The target was an MmcQ/YjbR family DNA-binding protein from Bacteroidales, with the sequence: MNIQEIQNYCQSLPNTEKAMPCGENLLVFHMEGNIYLYVWLKAPIPSISVKLLPERGKELRERYNAISPAYHICEKHWNDIFIEETFPNDMIEEWIKESYDLVKTELPDLAYSRI

The starting design was a 70-residue helical minibinder: MSVEERMLRKLLAIHKISLAGVQEDLAEVKAQKEGKGSPAHRKAVAYREGYVALLKEVIAKLKEILEAMQ

Co-folded model of the target and the binder:
């Protein structure tokens, strides 16, 4: 799955905004500033990072060598997916959707502007 | 503070911690005596050096953007 396909998929998800906060080094997709997908454009090995429930992340890491705990994100539950290991597009889309759904549930509008 | 500024400040904080972690990993790999100089060892060093360079560039750009917003 390439960068354009990732952008097309993410832009189909409600409330998604994209940003390139570091020029051509990093592309992020977020909901109201809460990132659910990192796309590392200049990493030594091209990769994306997704947030998964702990059990789900562990399952995928045990099953696929190309999935590891996020090396350059020091927040819990982030996983790197190395794009050089060619996964079917629908698998990558599934993992992006899982991250999107997880981040969405961690963002009740109440967290920033309500009691 | 804008949503964009808050997001950028969080990214800066995360990457500073990540850089410190990768630098520690790099120092640890460079200090290994077993297998030193082997192709695998050189690859392990080069891999970590690449992430150090990337993270430094990311941090510098984030600082630049945040300073321009003030």

The site on the target combined strand residues, including Leu26, Ile35, Tyr38 and Trp40, with several loops. Among these were the stretches from Met20 to Asn25, from Lys42 to Ile45 and from Tyr71 to Glu75. All structures and binding effects described here were predicted by computation, and none was measured.

Each step made substitutions in the reference, meaning the best binder up to that point. The first reference was the starting design, which could not be placed reliably on the target.

## Step 1: Y51I and K61H

Tyr51 and Lys61, both in the binder's second helix, had no assignable contacts. Replacing them with isoleucine and histidine was predicted to be neutral, and the reference stood. The variant's position was also uncertain, leaving no interface to interpret.

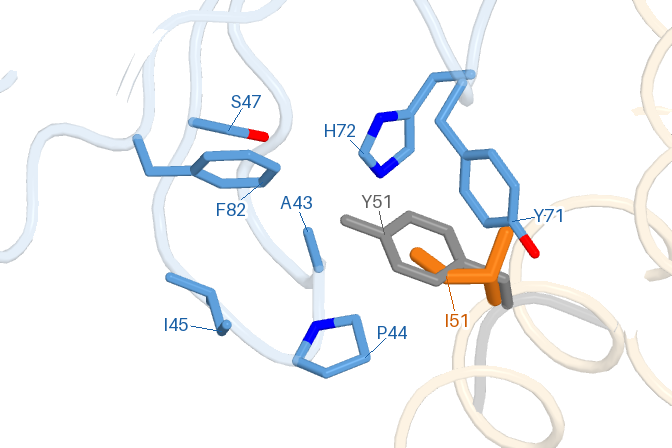
Y51I near target Pro44, Tyr71 and His72, with the old side chain in gray, the new one in orange and target residues in blue. These views use one predicted model apiece and draw its polar contacts as dashes; only those that persist from model to model count as bonds in the text.

## Step 2: D25F

Asp25, in the binder's first helix and without known partners, became phenylalanine. The variant scored about level with the reference and was set aside. Trading a negative charge for an aromatic ring did not settle the binder on the target.

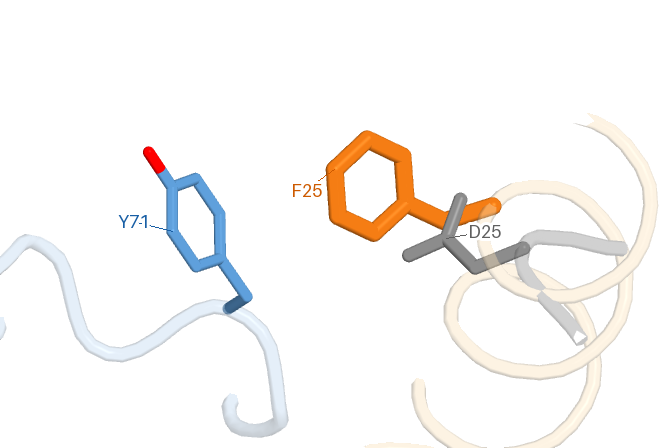
D25F beside target Tyr71.

## Step 3: R6M and M7N

Arg6 and Met7, first-helix neighbours whose contacts were likewise undefined, changed together. The pair was inferior by the score and was dropped. One position lost a charge and the other became polar, but without a dependable complex the cause remained unclear.

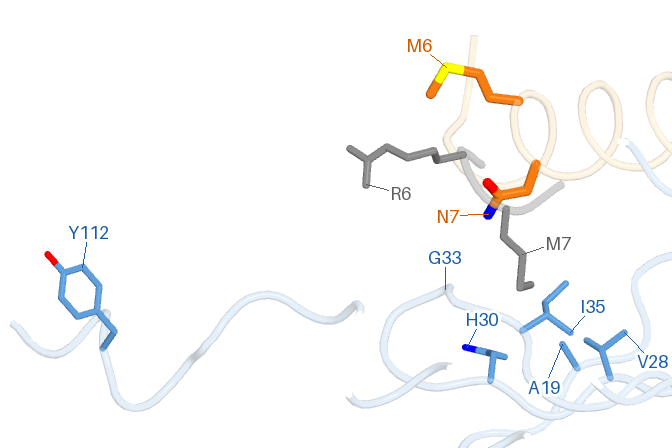
R6M and M7N with target His30, Gly33 and Ile35.

## Step 4: Y47F

This substitution removed the hydroxyl from Tyr47, a second-helix residue with no established contacts. It was predicted to be neutral, so tyrosine stayed. The binder's placement was still unresolved, and the result said little about the hydroxyl's role.

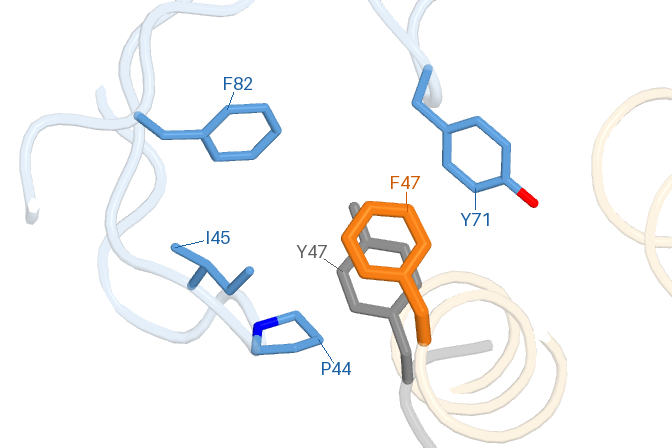
Y47F near target Pro44, Ile45, Tyr71 and Phe82.

## Step 5: Y51W

The binder's Tyr51, still without defined partners, became tryptophan. This variant scored far above the starting design and became the reference. The binder now had a credible position, with Trp51 against target Trp40, Ala43, Pro44 and His72. The broad indole ring probably spanned the space between two target loops better than tyrosine could.

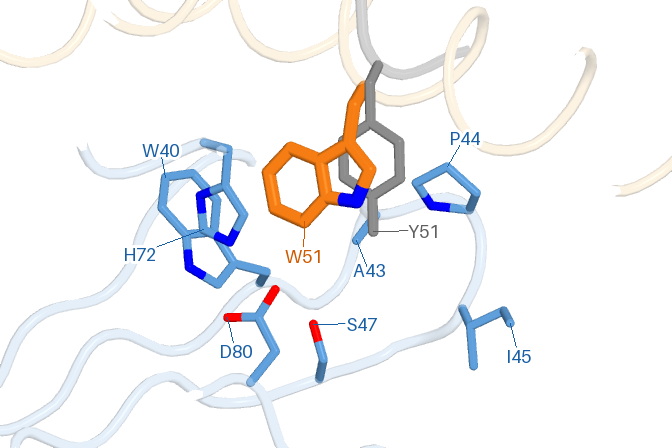
Y51W among target Trp40, Ala43, Pro44 and His72.

## Step 6: L8I and W51R

The binder's Leu8 had touched target Pro21, while Trp51 had met target Trp40, Ala43, Pro44 and His72. Changing both was predicted to be strongly deleterious, and neither change was kept. The binder could no longer be positioned with confidence. A flexible, charged side chain in place of the indole was the likelier cause, although L8I may have contributed.

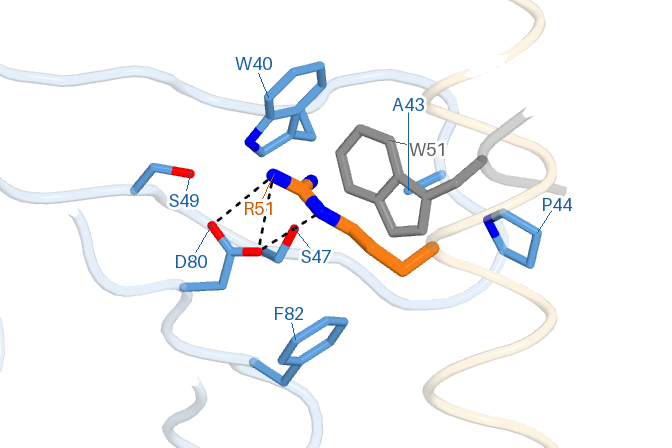
W51R with target Trp40, Ala43, Pro44 and Asp80.

## Step 7: L54I and L62F

In the second helix, Leu54 had rested against target Asn25, Trp40, Lys42 and Ala43, and Leu62 against target Cys22. The double substitution scored far below the reference and was discarded.

Ile54 kept target Trp40 and Ala43 and reached Pro44, but lost Asn25 and Lys42. Phe62 added target Pro21, as did the binder's Leu11. Isoleucine's branching near the backbone or phenylalanine's bulk may have fitted poorly, but the two were not tested apart.

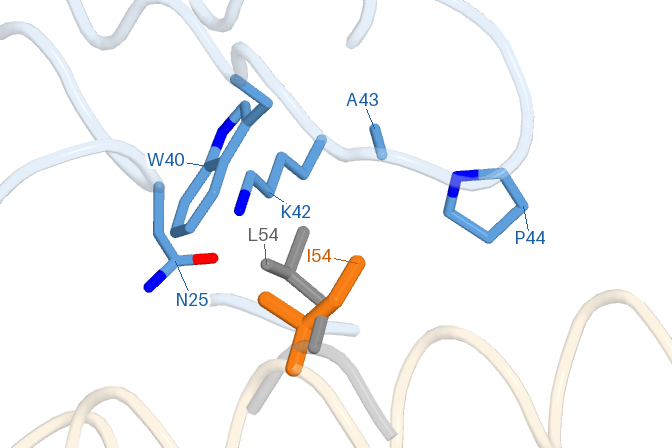
L54I near target Asn25, Trp40, Lys42, Ala43 and Pro44.

## Step 8: I65R

Ile65, late in the second helix, had leaned on target Pro21. Arginine here was predicted to be beneficial and joined Trp51 in the reference.

Arg65 hydrogen-bonded to the backbone of target Met20 and Pro21. The binder's Leu11 and Leu62 also gained contact with that proline, while its Glu57 lost a hydrogen bond to target Asn25. Loops often expose backbone carbonyls, which plausibly suited a long side chain tipped with hydrogen-bond donors.

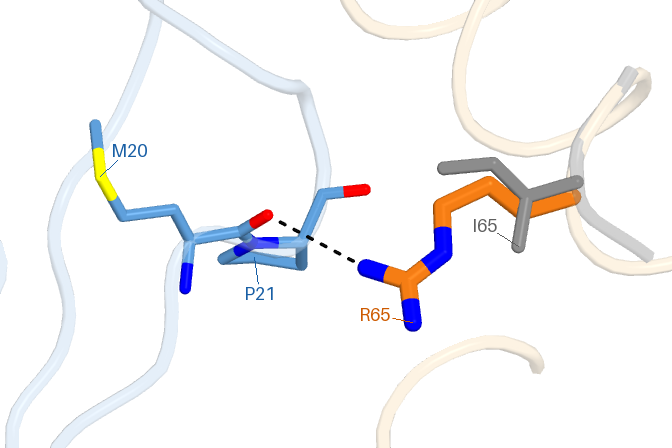
I65R beside target Met20 and Pro21.

## Step 9: W51A

The binder's Trp51, which had lain among target Trp40, Ala43, Pro44 and His72, became alanine. By the score this was greatly inferior, and tryptophan was retained.

Ala51 touched only target Tyr71. The binder's Val22 lost target His72, and its Tyr47 lost target Pro44 and Ile45, though its Leu55 and Glu57 picked up contacts. Such widespread changes suggested that the indole also helped position the surrounding interface.

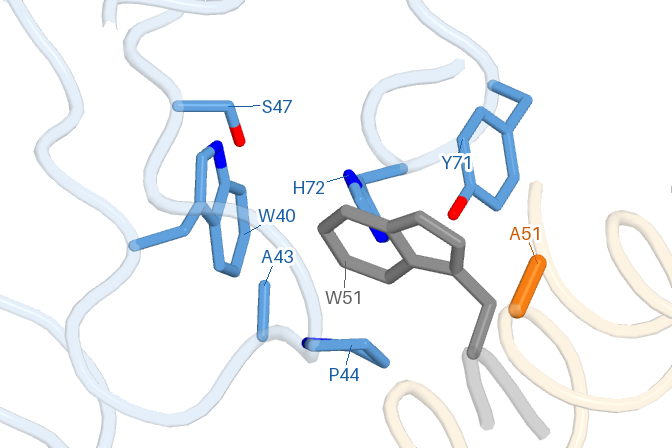
W51A with target Trp40, Pro44, Tyr71 and His72.

## Step 10: V22H

Val22 in the first helix had sat against target His72. Histidine in its place scored far below the reference and was rejected. It touched the same residue, so the contacts did not explain the drop. A larger, more polar side chain may have been harder to accommodate.

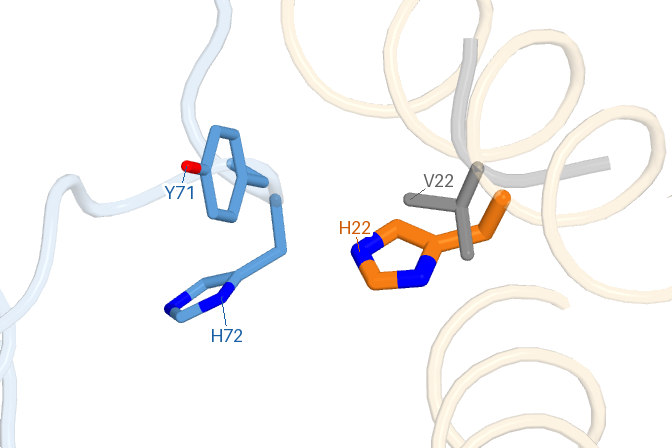
V22H beside target Tyr71 and His72.

## Step 11: L54M

The binder's Leu54, in contact with target Asn25, Trp40, Lys42 and Ala43, was now changed alone. Methionine was predicted to be highly deleterious, and leucine remained. Met54 kept those partners except Ala43. Shape therefore seemed to matter beyond hydrophobicity, a reading also consistent with the isoleucine variant in step 7.

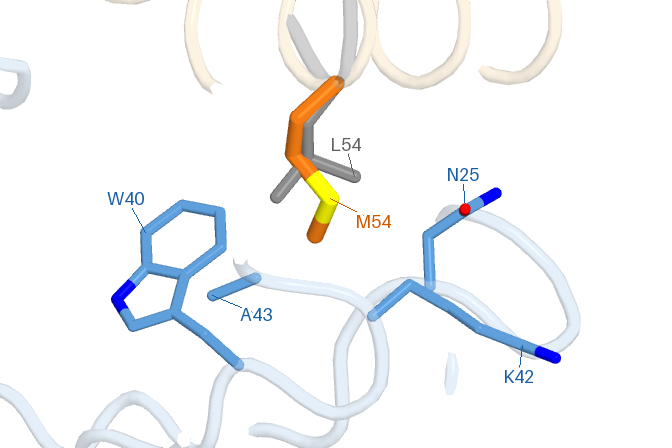
L54M among target Asn25, Trp40, Lys42 and Ala43.

## Step 12: R6M and W51Y

The binder's Arg6 had only grazed target Glu32, whereas Trp51 had engaged target Trp40, Ala43, Pro44 and His72. The variant with methionine and tyrosine was far inferior by the score and was not kept.

Met6 made no lasting contact. Tyr51 reached target Ala43, Pro44, Tyr71 and His72 but missed Trp40. Among other shifts, the binder's Asp25 gained a hydrogen bond to target Tyr71, and its Val22 lost target His72. Given step 5, the missing indole was the probable cause, though a cost from R6M could not be excluded.

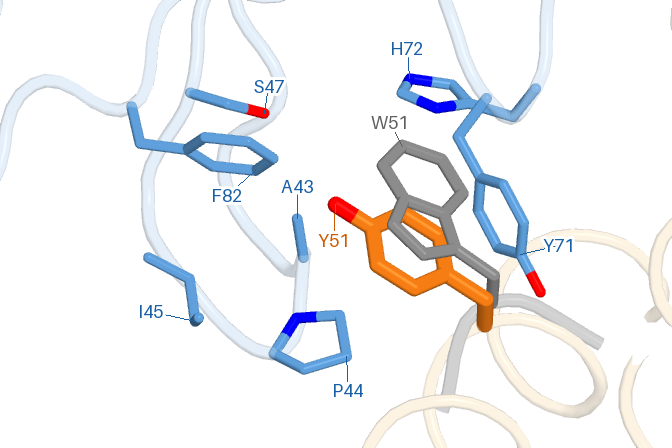
W51Y near target Ala43, Pro44, Tyr71 and His72.

## Step 13: Y47K

The ring of the binder's Tyr47 had covered target Pro44 and Ile45. With lysine there, the design scored far below the reference, which was unchanged. Lys47 merely brushed target Pro44 and Phe82. This nonpolar patch probably favored a flat ring over a slender, charged chain.

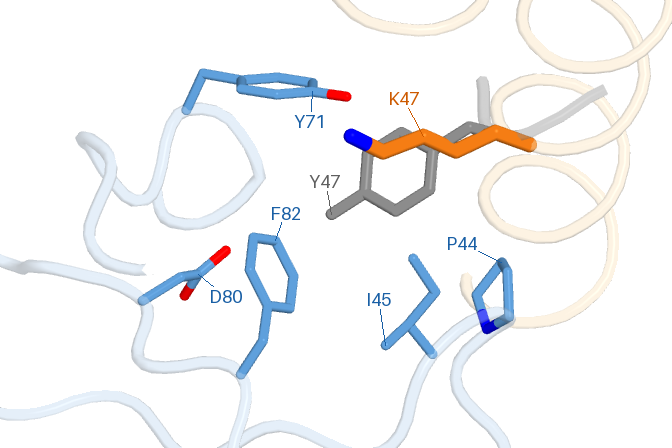
Y47K with target Pro44, Ile45 and Phe82.

## Step 14: I17R

Ile17 in the first helix had contacted target Cys74. Arginine was predicted to be neutral and was not adopted. It preserved that contact and added a hydrogen bond to the cysteine's backbone. The cost of ordering and partly desolvating a long side chain may have offset the new bond.

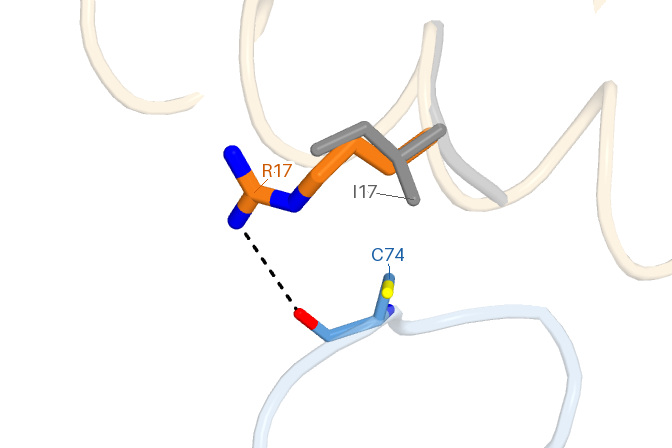
I17R beside target Cys74.

## Step 15: R65H

The binder's Arg65 had hydrogen-bonded to the backbone of target Met20 and Pro21. Histidine scored about the same, so arginine stayed. His65 kept a backbone bond to Pro21 and also lay against that residue, which perhaps compensated for losing Met20.

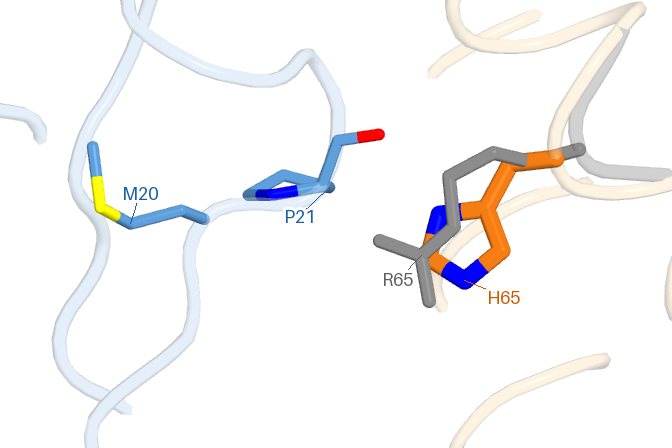
R65H next to target Met20 and Pro21.

## Step 16: E57Y

Glu57 in the second helix had been in only marginal contact with target Asn25. Tyrosine was predicted to be deleterious and was left out. Tyr57 both pressed against Asn25 and hydrogen-bonded to it, but the binder's Val22 lost target His72. The local gain may have shifted the binder at the expense of another part of the site.

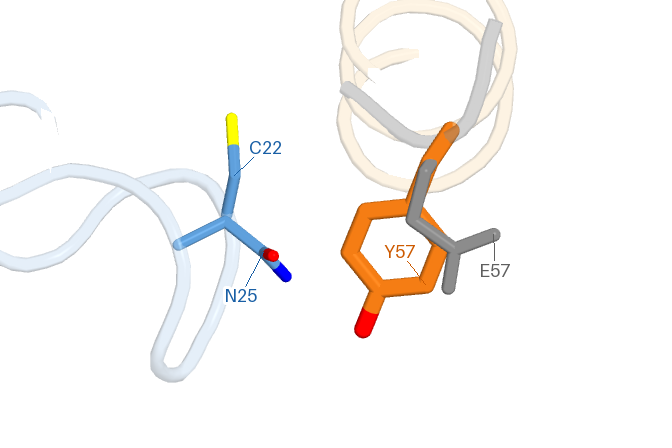
E57Y near target Cys22 and Asn25.

## Step 17: H15F and K61R

His15 in the first helix had touched target Trp40, and Lys61 in the second had touched target Cys22. Together the substitutions were superior by the score, and both entered the reference.

Phe15 reached target Leu26 and Tyr38 as well as Trp40. Arg61 stayed on Cys22, and the binder's Val58 gained target Asn25. Fuller coverage of the hydrophobic strand residues by phenylalanine was a plausible explanation, but neither substitution was tested alone, so the credit belonged to the pair.

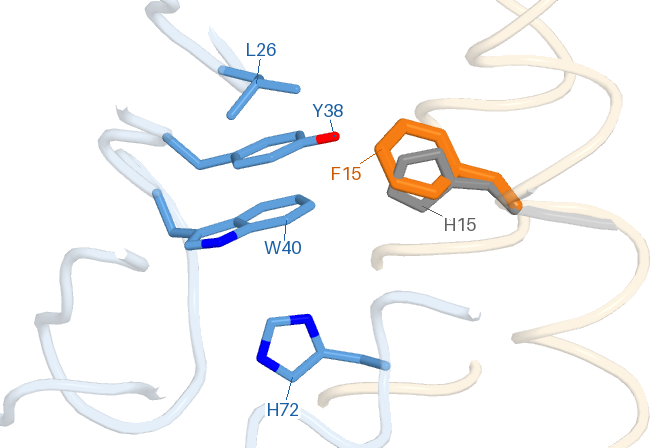
H15F with target Leu26, Tyr38, Trp40 and His72.

## Step 18: V58N

Val58 in the second helix had lain against target Cys22 and Asn25. Asparagine was predicted to be neutral, and the reference kept valine. Asn58 retained Cys22 and hydrogen-bonded to Asn25, while the binder's Phe15 lost target Tyr38 and its Leu54 lost target Trp40. The polar gain and the packing losses may have cancelled.

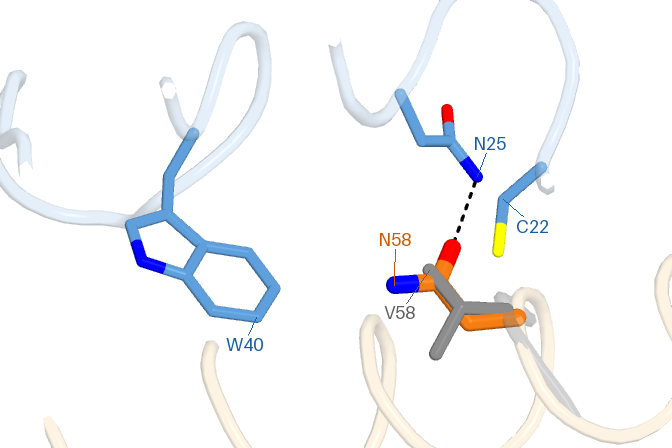
V58N near target Cys22, Asn25 and Trp40.

## What the predictions favored

The best design carried H15F, Y51W, K61R and I65R, scored far above the start and had a confidently predicted interface. Its sequence was: MSVEERMLRKLLAIFKISLAGVQEDLAEVKAQKEGKGSPAHRKAVAYREGWVALLKEVIARLKERLEAMQ

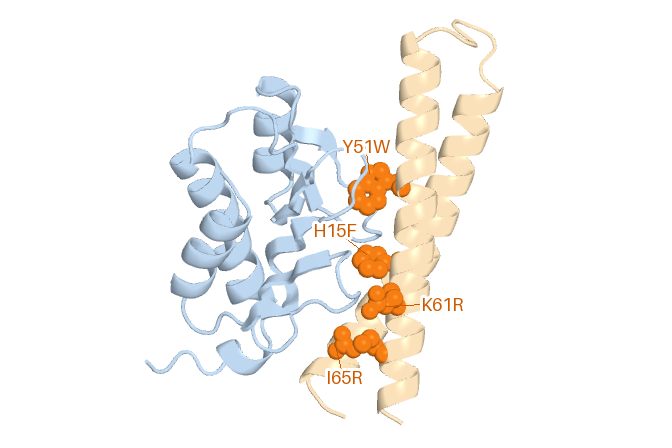
The whole final complex, with the target in pale blue, the binder in pale orange and side chains that differ from the start as orange spheres.

Above all, the predictions favored tryptophan at binder position 51, touching target Trp40 and the loops bearing Pro44 and His72. Around it they favored an aromatic ring at 47 over target Pro44 and Ile45, leucine at 54, and a compact nonpolar residue such as valine at 22 against target His72.

Farther out, position 65 did best with arginine or histidine, either able to donate a hydrogen bond to the target backbone at Pro21. Phenylalanine at 15, facing the target's strands, was favored in combination with arginine at 61. The binder's Met7, Leu11 and Ile14 supplied further packing, its Lys10 formed a salt bridge with target Glu75, and its Ser18 hydrogen-bonded to the backbone of target His72 and Cys74, although none of these was varied alone. Positions 17 and 58 tolerated the polar residues tried.

The predictions argued against shrinking residue 51, putting a charge in place of either ring at 47 or 51, reshaping Leu54, or introducing histidine at 22 or tyrosine at 57. They also gave no reward for an added hydrogen bond at 57 or 58 when it came with lost packing elsewhere.